Mutating a nanobody against an archaeal DUF91 protein

The target was a DUF91 domain-containing protein from a Thermoprotei archaeon, possibly just one domain of it. The site lay mostly on beta strands, with a few loop residues, and mixed hydrophobic side chains with charged ones.

Target sequence: MYHGLKGSKVEVDVIIREGEVVAIEAESYAEEEDVDALALKTRYLERILGKRVAKAYIVAVNISKEALKRAKELGIEAISGNTVG

Starting nanobody (VHH): QVQLQESGGGLVQPGGSLRLSCAASGSIEGIVVLGWYRQDPGKGRELVALITFSGKEVYAGSVKGRFTISRDNAKNTVYLEMSSLKPEDTAVYYCNALQLQRDLSREQFWGQGTQVTVSS

Predicted complex (target, then binder):
């Protein structure tokens, strides 16, 4: 588990559960670019750890309709209080 | 199973402060997000604040700068410090836990709620 590396371009919450890597991103308002950024972070994380990211979650107070569609396209599971847009 | 018990609600004047507490018990391994929701009668629950296992805090715009979420890992307890309370903050406040299962699926658990009433 790590929260980021000194000099790293990646900062994402990580848990290792049953030998598998799970990435979690939390936002007040998730837009499509936040979803894309999470996807990029998981690719960087995979290189650092040498392991696949088995699951990625984006947890947001609000998520736009575009971001929700993008998350589905990228296999990222979204959890939000509201969908807006 | 995760059991969540809220406390600290009550009646307060506009501009006042309250501190809500939520104690988590039971099978708490794998909880990755703790948070507070609130609900007006006849409406859906609104996410107010959350805190991740790493300590990242996220707030609804309507409460940012007035509410602070925090946790005490030794007590398995999450707090919501509410200040500068307004009548529109009146609601039932629910604690929520997001837990990753062994198969990496997620499950959410809810407390029973605690009433916060802001009125003169």
């Amino acid at each position: 588990m790590y929260h980021g590396l000194k000099g790293s371009k990646v900062e994402v919450d990580v848990i290792i559960r049953e030998g598998e890597v799970v990435a979690i991103e939390a936002e007040s308002y998730a837009e499509e670019e936040d979803v894309d950024a999470l996807a990029l972070k998981t690719r960087y994380l995979e290189r650092i750890l040498g392991k696949r990211v088995a699951k990625a979650y984006i947890v947001a107070v609000n998520i736009s309709k575009e971001a929700l569609k993008r998350a589905k396209e990228l296999g990222i599971e979204a959890i939000s209080g509201n969908t807006v847009g | 199973q995760v059991q969540l018990q809220e406390s600290g609600g009550g009646l307060v004047q506009p501009g006042g402060s309250l501190r809500l507490s939520c104690a988590a018990s039971g099978s708490i391994e794998g909880i990755v997000v703790l948070g507070w929701y609130r609900q007006d009668p006849g409406k859906g629950r609104e996410l107010v604040a959350l805190i991740t296992f790493s300590g990242k805090e996220v707030y609804a715009g309507s409460v940012k700068g007035r509410f602070t979420i925090s946790r005490d890992n030794a007590k398995n307890t999450v707090y919501l410090e509410m200040s500068s309370l307004k009548p529109e903050d009146t609601a039932v406040y629910y604690c929520n836990a997001l837990q990753l299962q062994r198969d990496l699926s997620r499950e959410q658990f809810w407390g029973q709620g605690t009433q916060v009433t802001v009125s003169s």

Every structure here, and every gain, loss or tie, was computed rather than measured. Numbering runs sequentially along each chain and follows no antibody scheme. Each mutant was built on the current lead and compared with it, beginning with the starting nanobody.

The first mutant, L to A at position 100 in CDR3, ranked far lower. The leucine had rested against target V22 and Y57, with a backbone hydrogen bond to target R17. With alanine the nanobody could not be placed reliably, suggesting that the larger side chain helped seat the loop.

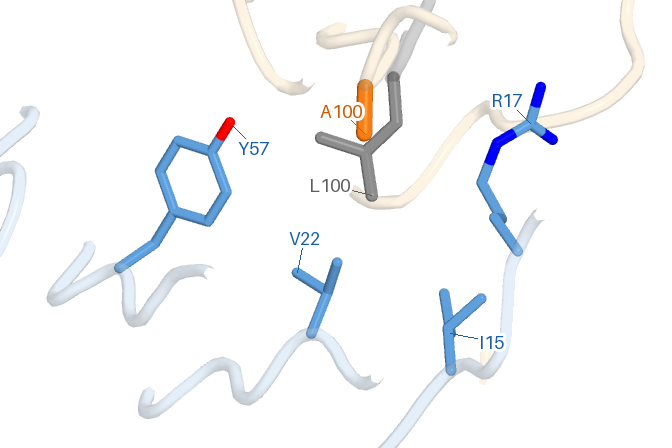
L to A at position 100 near target I15, R17, V22 and Y57, with the old side chain gray, the new one orange and target residues blue. Only one of the repeated predictions is pictured each time, with dashes for its possible hydrogen bonds; the text follows the consensus of the predictions, so the two can differ.

L to G at position 100 ranked lower. Removing the side chain that met target V22 and Y57 again left the binding mode uncertain. The contacts did not explain why glycine cost less than alanine.

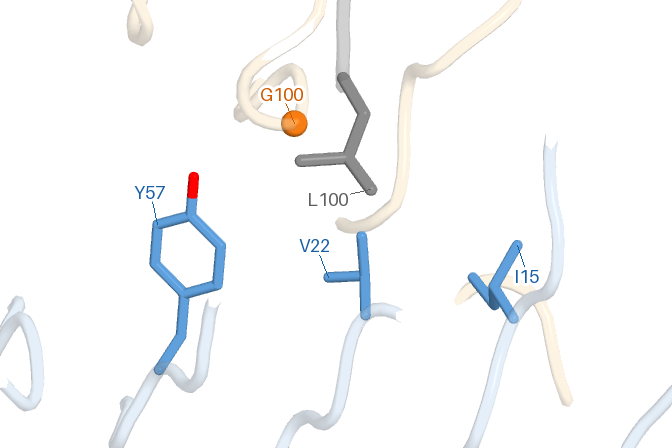
L to G at position 100, with target I15, V22 and Y57.

With V to N at position 58 and R to L at position 106, the modelled interface improved. In CDR2, N58 kept valine's contacts with target A26, E27 and S28 and added hydrogen bonds to S28, which a hydrocarbon side chain cannot make. In CDR3, L106 gave up arginine's salt bridge to target E77, stayed against Y57 and I79, and gained a backbone hydrogen bond to Y57. Either mutation could have been responsible, and both were carried into the current lead.

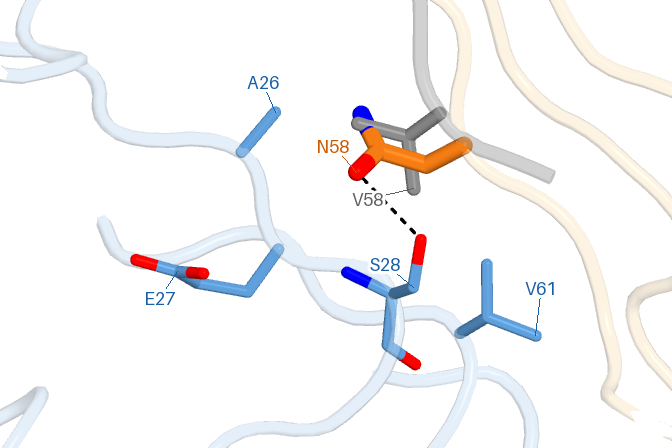
V to N at position 58, with target A26, E27, S28 and V61.

S to G at position 54 plus S to D at position 105 left the ranking about level. Glycine lost serine's hydrogen bond to target D13, while aspartate formed a salt bridge with target K55 where serine had only grazed Y57. The effects may have cancelled.

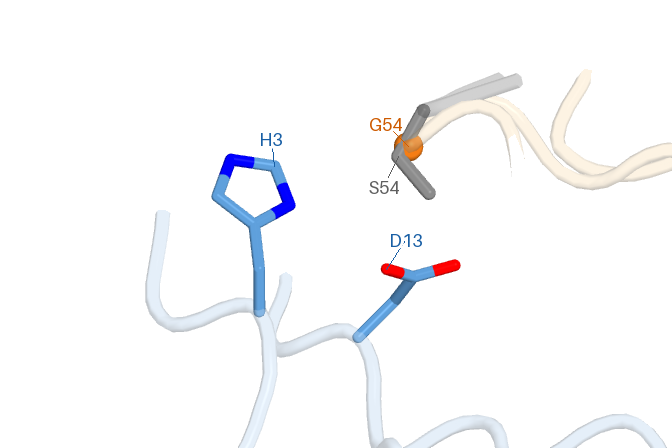
S to G at position 54, with target H3 and D13.

F to L at position 53 with L to A at position 106 also made little difference. Binder L53 only brushed target Y2 and D13, where the ring had made firm contact, and binder A106 held on to target Y57 but lost I79. New contacts elsewhere, including binder L100 with target Y57, perhaps compensated.

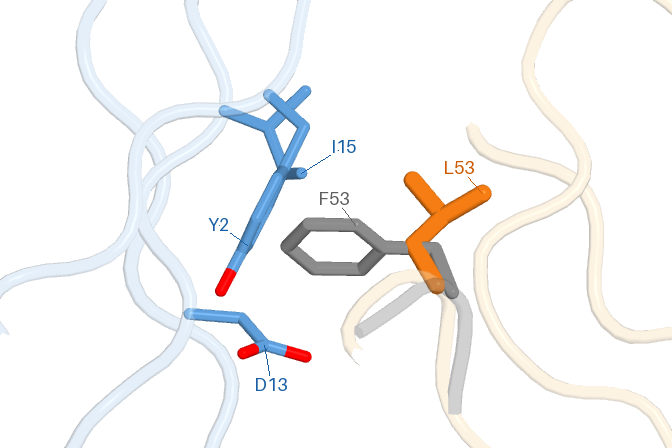
F to L at position 53, with target Y2, D13 and I15.

Combining F to R at position 53 with L to W at position 100 ranked far lower. No dependable complex emerged. Tryptophan may have been too bulky for leucine's place against target I15 and V22, but the charge replacing the ring beside target Y2 could also have mattered.

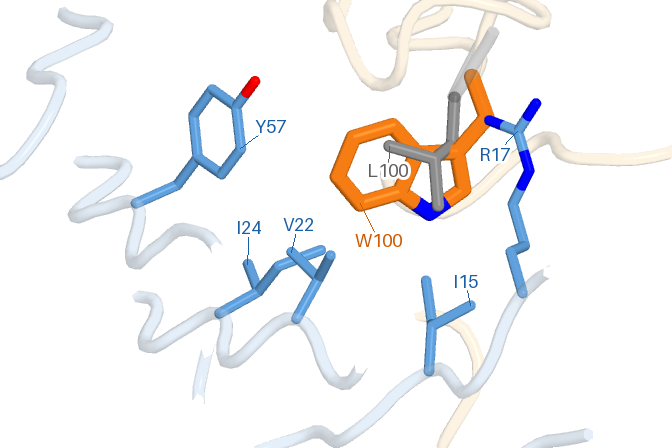
L to W at position 100, with target I15, R17, V22, I24 and Y57.

The next mutant carried S to N at position 54, N to D at position 58 and L to T at position 100, and ranked far lower too. Its placement was uncertain, so any explanation is tentative. Threonine offered less hydrophobic surface to target I15 and V22, and aspartate put a negative charge at a position that had touched target E27.

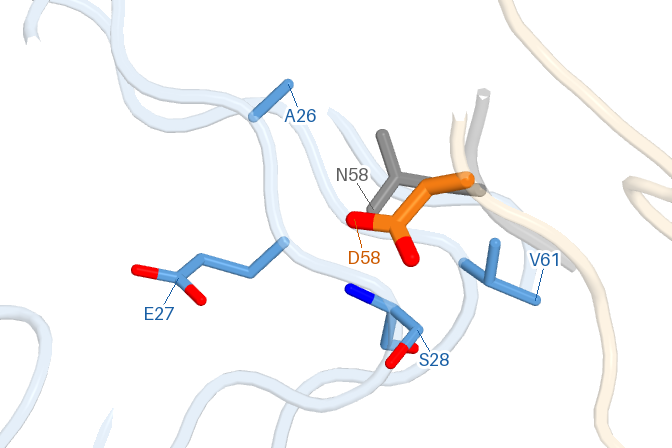
N to D at position 58, with target A26, E27, S28 and V61.

After Y to Q at position 59, the modelled interface deteriorated. The nanobody shifted, and this position lost its backbone hydrogen bond to target S28. Hydrogen bonds from binder K56 to target A26 and from binder N58 to the target S28 side chain went too. The tyrosine ring may have helped hold CDR2 in place.

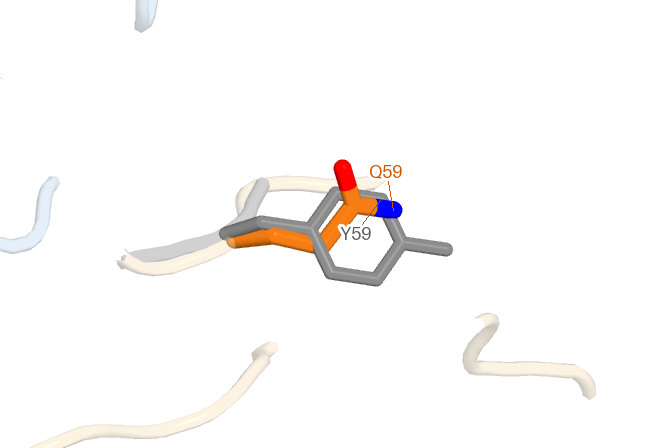
Y to Q at position 59, with the old binder laid onto the new pose and no target residue near enough to draw.

L to W at position 50 ranked lower. Leucine had touched target V61, whereas tryptophan lay against V59 and A60. The surroundings were still hydrophobic, so the large ring may simply have fitted less well, though the contacts did not settle it.

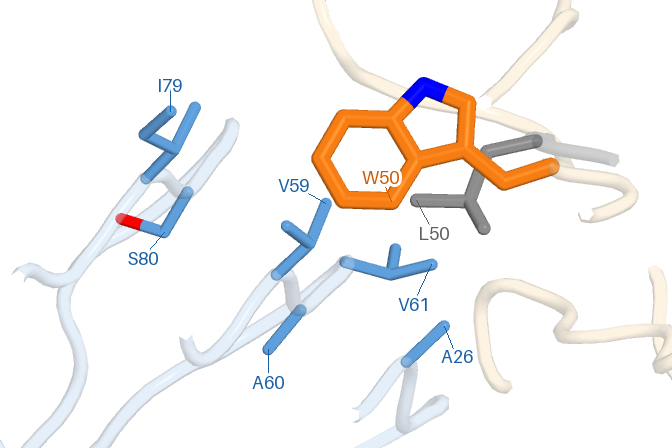
L to W at position 50, with target A26, V59, A60, V61, I79 and S80.

T to L at position 52 together with K to Q at position 56 made the modelled interface deteriorate. Lysine had formed a salt bridge with target E11 and a hydrogen bond to the A26 backbone, and glutamine kept neither. Leucine pressed a nonpolar group against target D13. Both mutations seemed poorly matched to this acidic stretch.

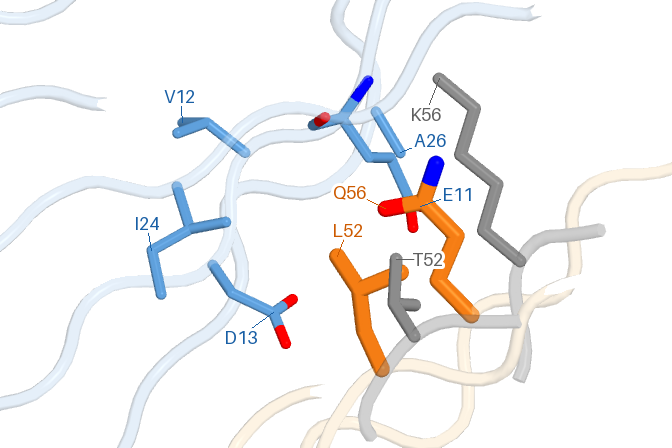
T to L at position 52 and K to Q at position 56, with target E11, V12, D13, I24 and A26.

Pairing F to L at position 53 with L to G at position 104 ranked lower. Glycine preserved the backbone hydrogen bond to target Y57 but lost leucine's contacts with E20, V22 and K55. That seemed the likelier cause, since binder L53, now just grazing target D13, had been tolerated in an earlier pairing.

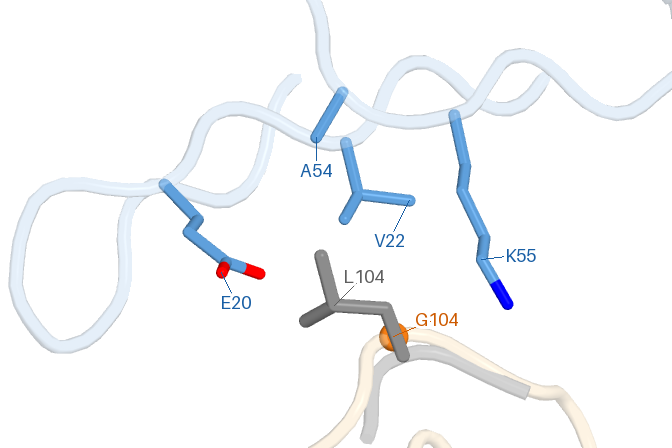
L to G at position 104, with target E20, V22, A54 and K55.

G to F at position 30 in CDR1 ranked far higher. Glycine had made no lasting contact, while phenylalanine lay against target Y2, I15 and R17 and formed a backbone hydrogen bond to Y2. An aromatic ring suits both hydrophobic neighbours and the flat face of an arginine, so it probably covered a patch that had been underused. This mutant became the current lead.

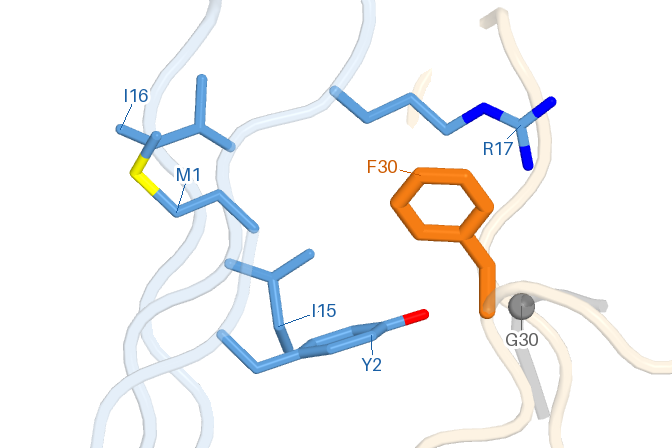
G to F at position 30, with target M1, Y2, I15, I16 and R17.

With S to D at position 54, Y to W at position 59 and S to L at position 105, the modelled interface deteriorated. Aspartate replaced a hydrogen bond to target D13 with a nearby like charge, a plausible penalty. Tryptophan kept the backbone bond to target S28 and leucine hardly engaged the target. Binder L98 also lost contact with target V59 and I79.

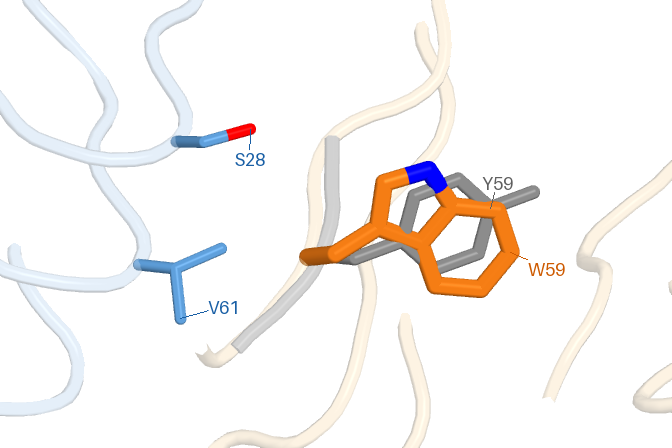
Y to W at position 59, with target S28 and V61.

A mutant with F to Y at position 30, S to T at position 105 and L to P at position 106 ranked lower. Tyrosine held target I15 and R17 but lost Y2, and threonine stayed peripheral. Proline, which has no amide hydrogen to donate, lost the backbone bond to target Y57. The effects could not be separated.

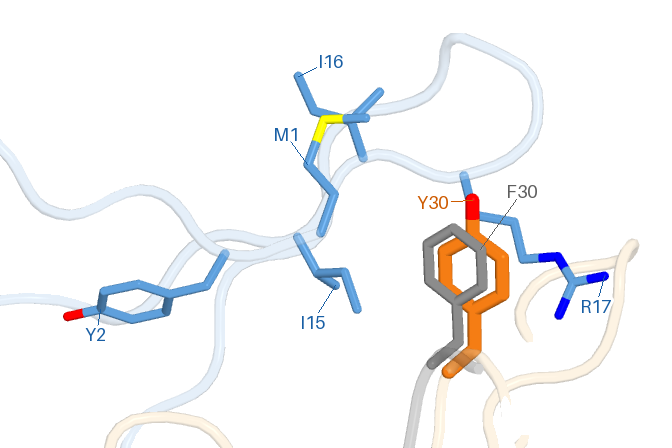
F to Y at position 30, with target M1, Y2, I15, I16 and R17.

F to Q at position 30, again with S to T at position 105, also ranked lower. Glutamine kept target R17 but let go of Y2 and I15. Threonine skimmed target Y57 just as serine had, so the missing ring was the more likely cause.

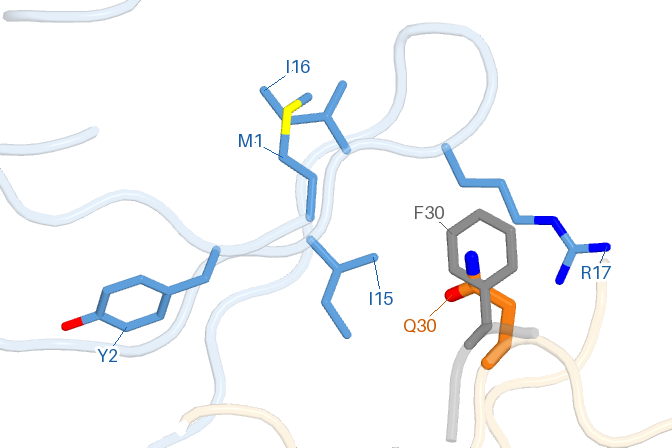
F to Q at position 30, with target M1, Y2, I15, I16 and R17.

R to S at position 102 ranked about the same. Arginine had formed a salt bridge with target E18 while sitting near the positive R17. Serine still touched E18, and losing the attraction and repulsion together may have evened out.

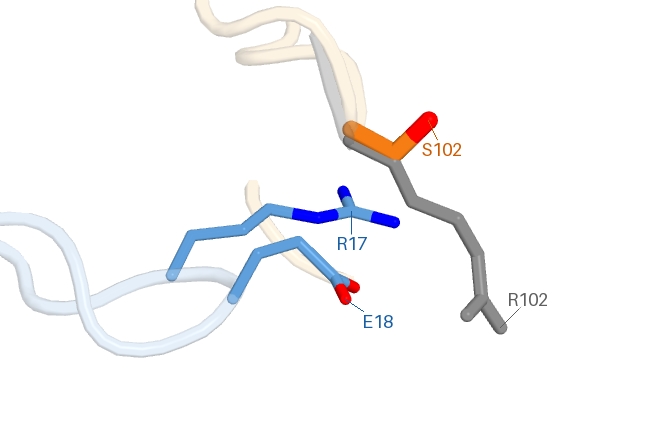
R to S at position 102, with target R17 and E18.

With F to L at position 53, S to G at position 54 and Q to N at position 108, the modelled interface improved. Leucine kept the contact with target Y2. Where serine had bonded to target D13, glycine made backbone hydrogen bonds to both Y2 and D13, perhaps because its flexibility let the loop settle closer. Position 108 had no lasting contact before or after. The first two mutations had each appeared in neutral mutants, so the credit went to the combination, which became the current lead.

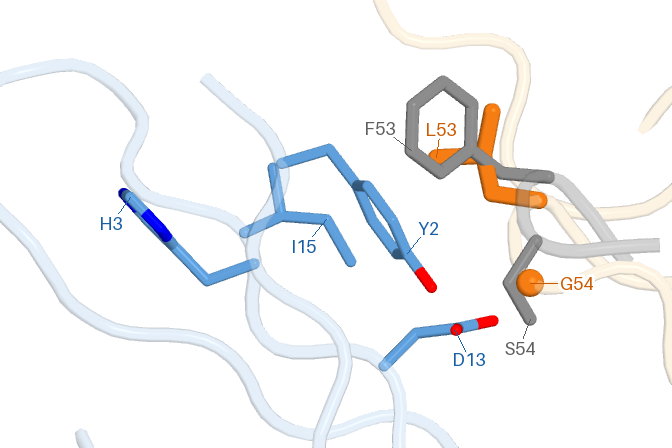
F to L at position 53 and S to G at position 54, with target Y2, H3, D13 and I15.

N to M at position 58 ranked lower. Methionine stayed against target A26 and E27 but lost the contact and hydrogen bond with S28, and binder Y59 lost its own bond to that serine. A short polar amide apparently suited this spot better.

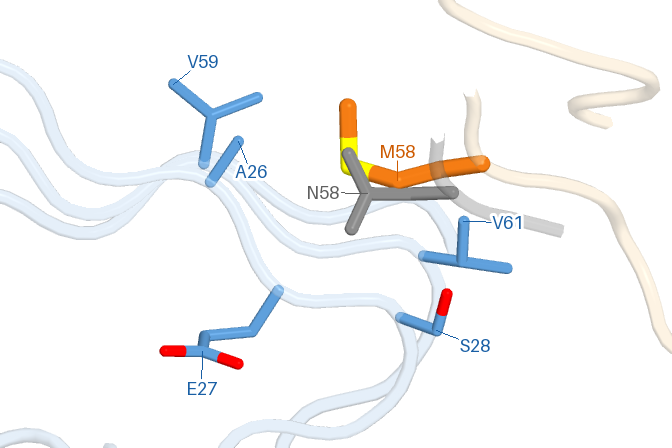
N to M at position 58, with target A26, E27, S28, V59 and V61.

The best design overall therefore carried F30, L53, G54, N58, L106 and N108. It ranked far higher than the start, and its interface was predicted with confidence.

Final nanobody: QVQLQESGGGLVQPGGSLRLSCAASGSIEFIVVLGWYRQDPGKGRELVALITLGGKENYAGSVKGRFTISRDNAKNTVYLEMSSLKPEDTAVYYCNALQLQRDLSLENFWGQGTQVTVSS

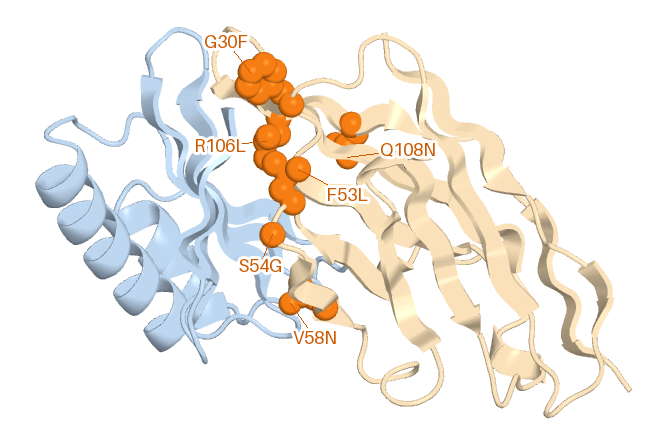
The whole final complex, with the target pale blue, the binder pale orange and side chains that differ from the start as orange spheres.

For this target, the predictions favored hydrophobic cover over the strands: phenylalanine at binder position 30 against target I15 and R17, leucine at 100 against target I15 and V22, and leucine at 104 against target V22 and its neighbours. In CDR2 they favored polar contacts, with lysine at 56 near target E11 and E27, asparagine at 58 and tyrosine at 59 by target S28, and glycine or serine at 54 by target D13. Binder position 53 accepted leucine or phenylalanine, and 102 tolerated serine.

The predictions argued against shrinking binder L100, and against tryptophan at 50, methionine at 58 or glutamine at 59. Less firmly, since these mutations came in groups, they disfavored tryptophan or threonine at 100, acids at 54 or 58, tyrosine or glutamine at 30, losing the charge at 56, glycine at 104 and proline at 106.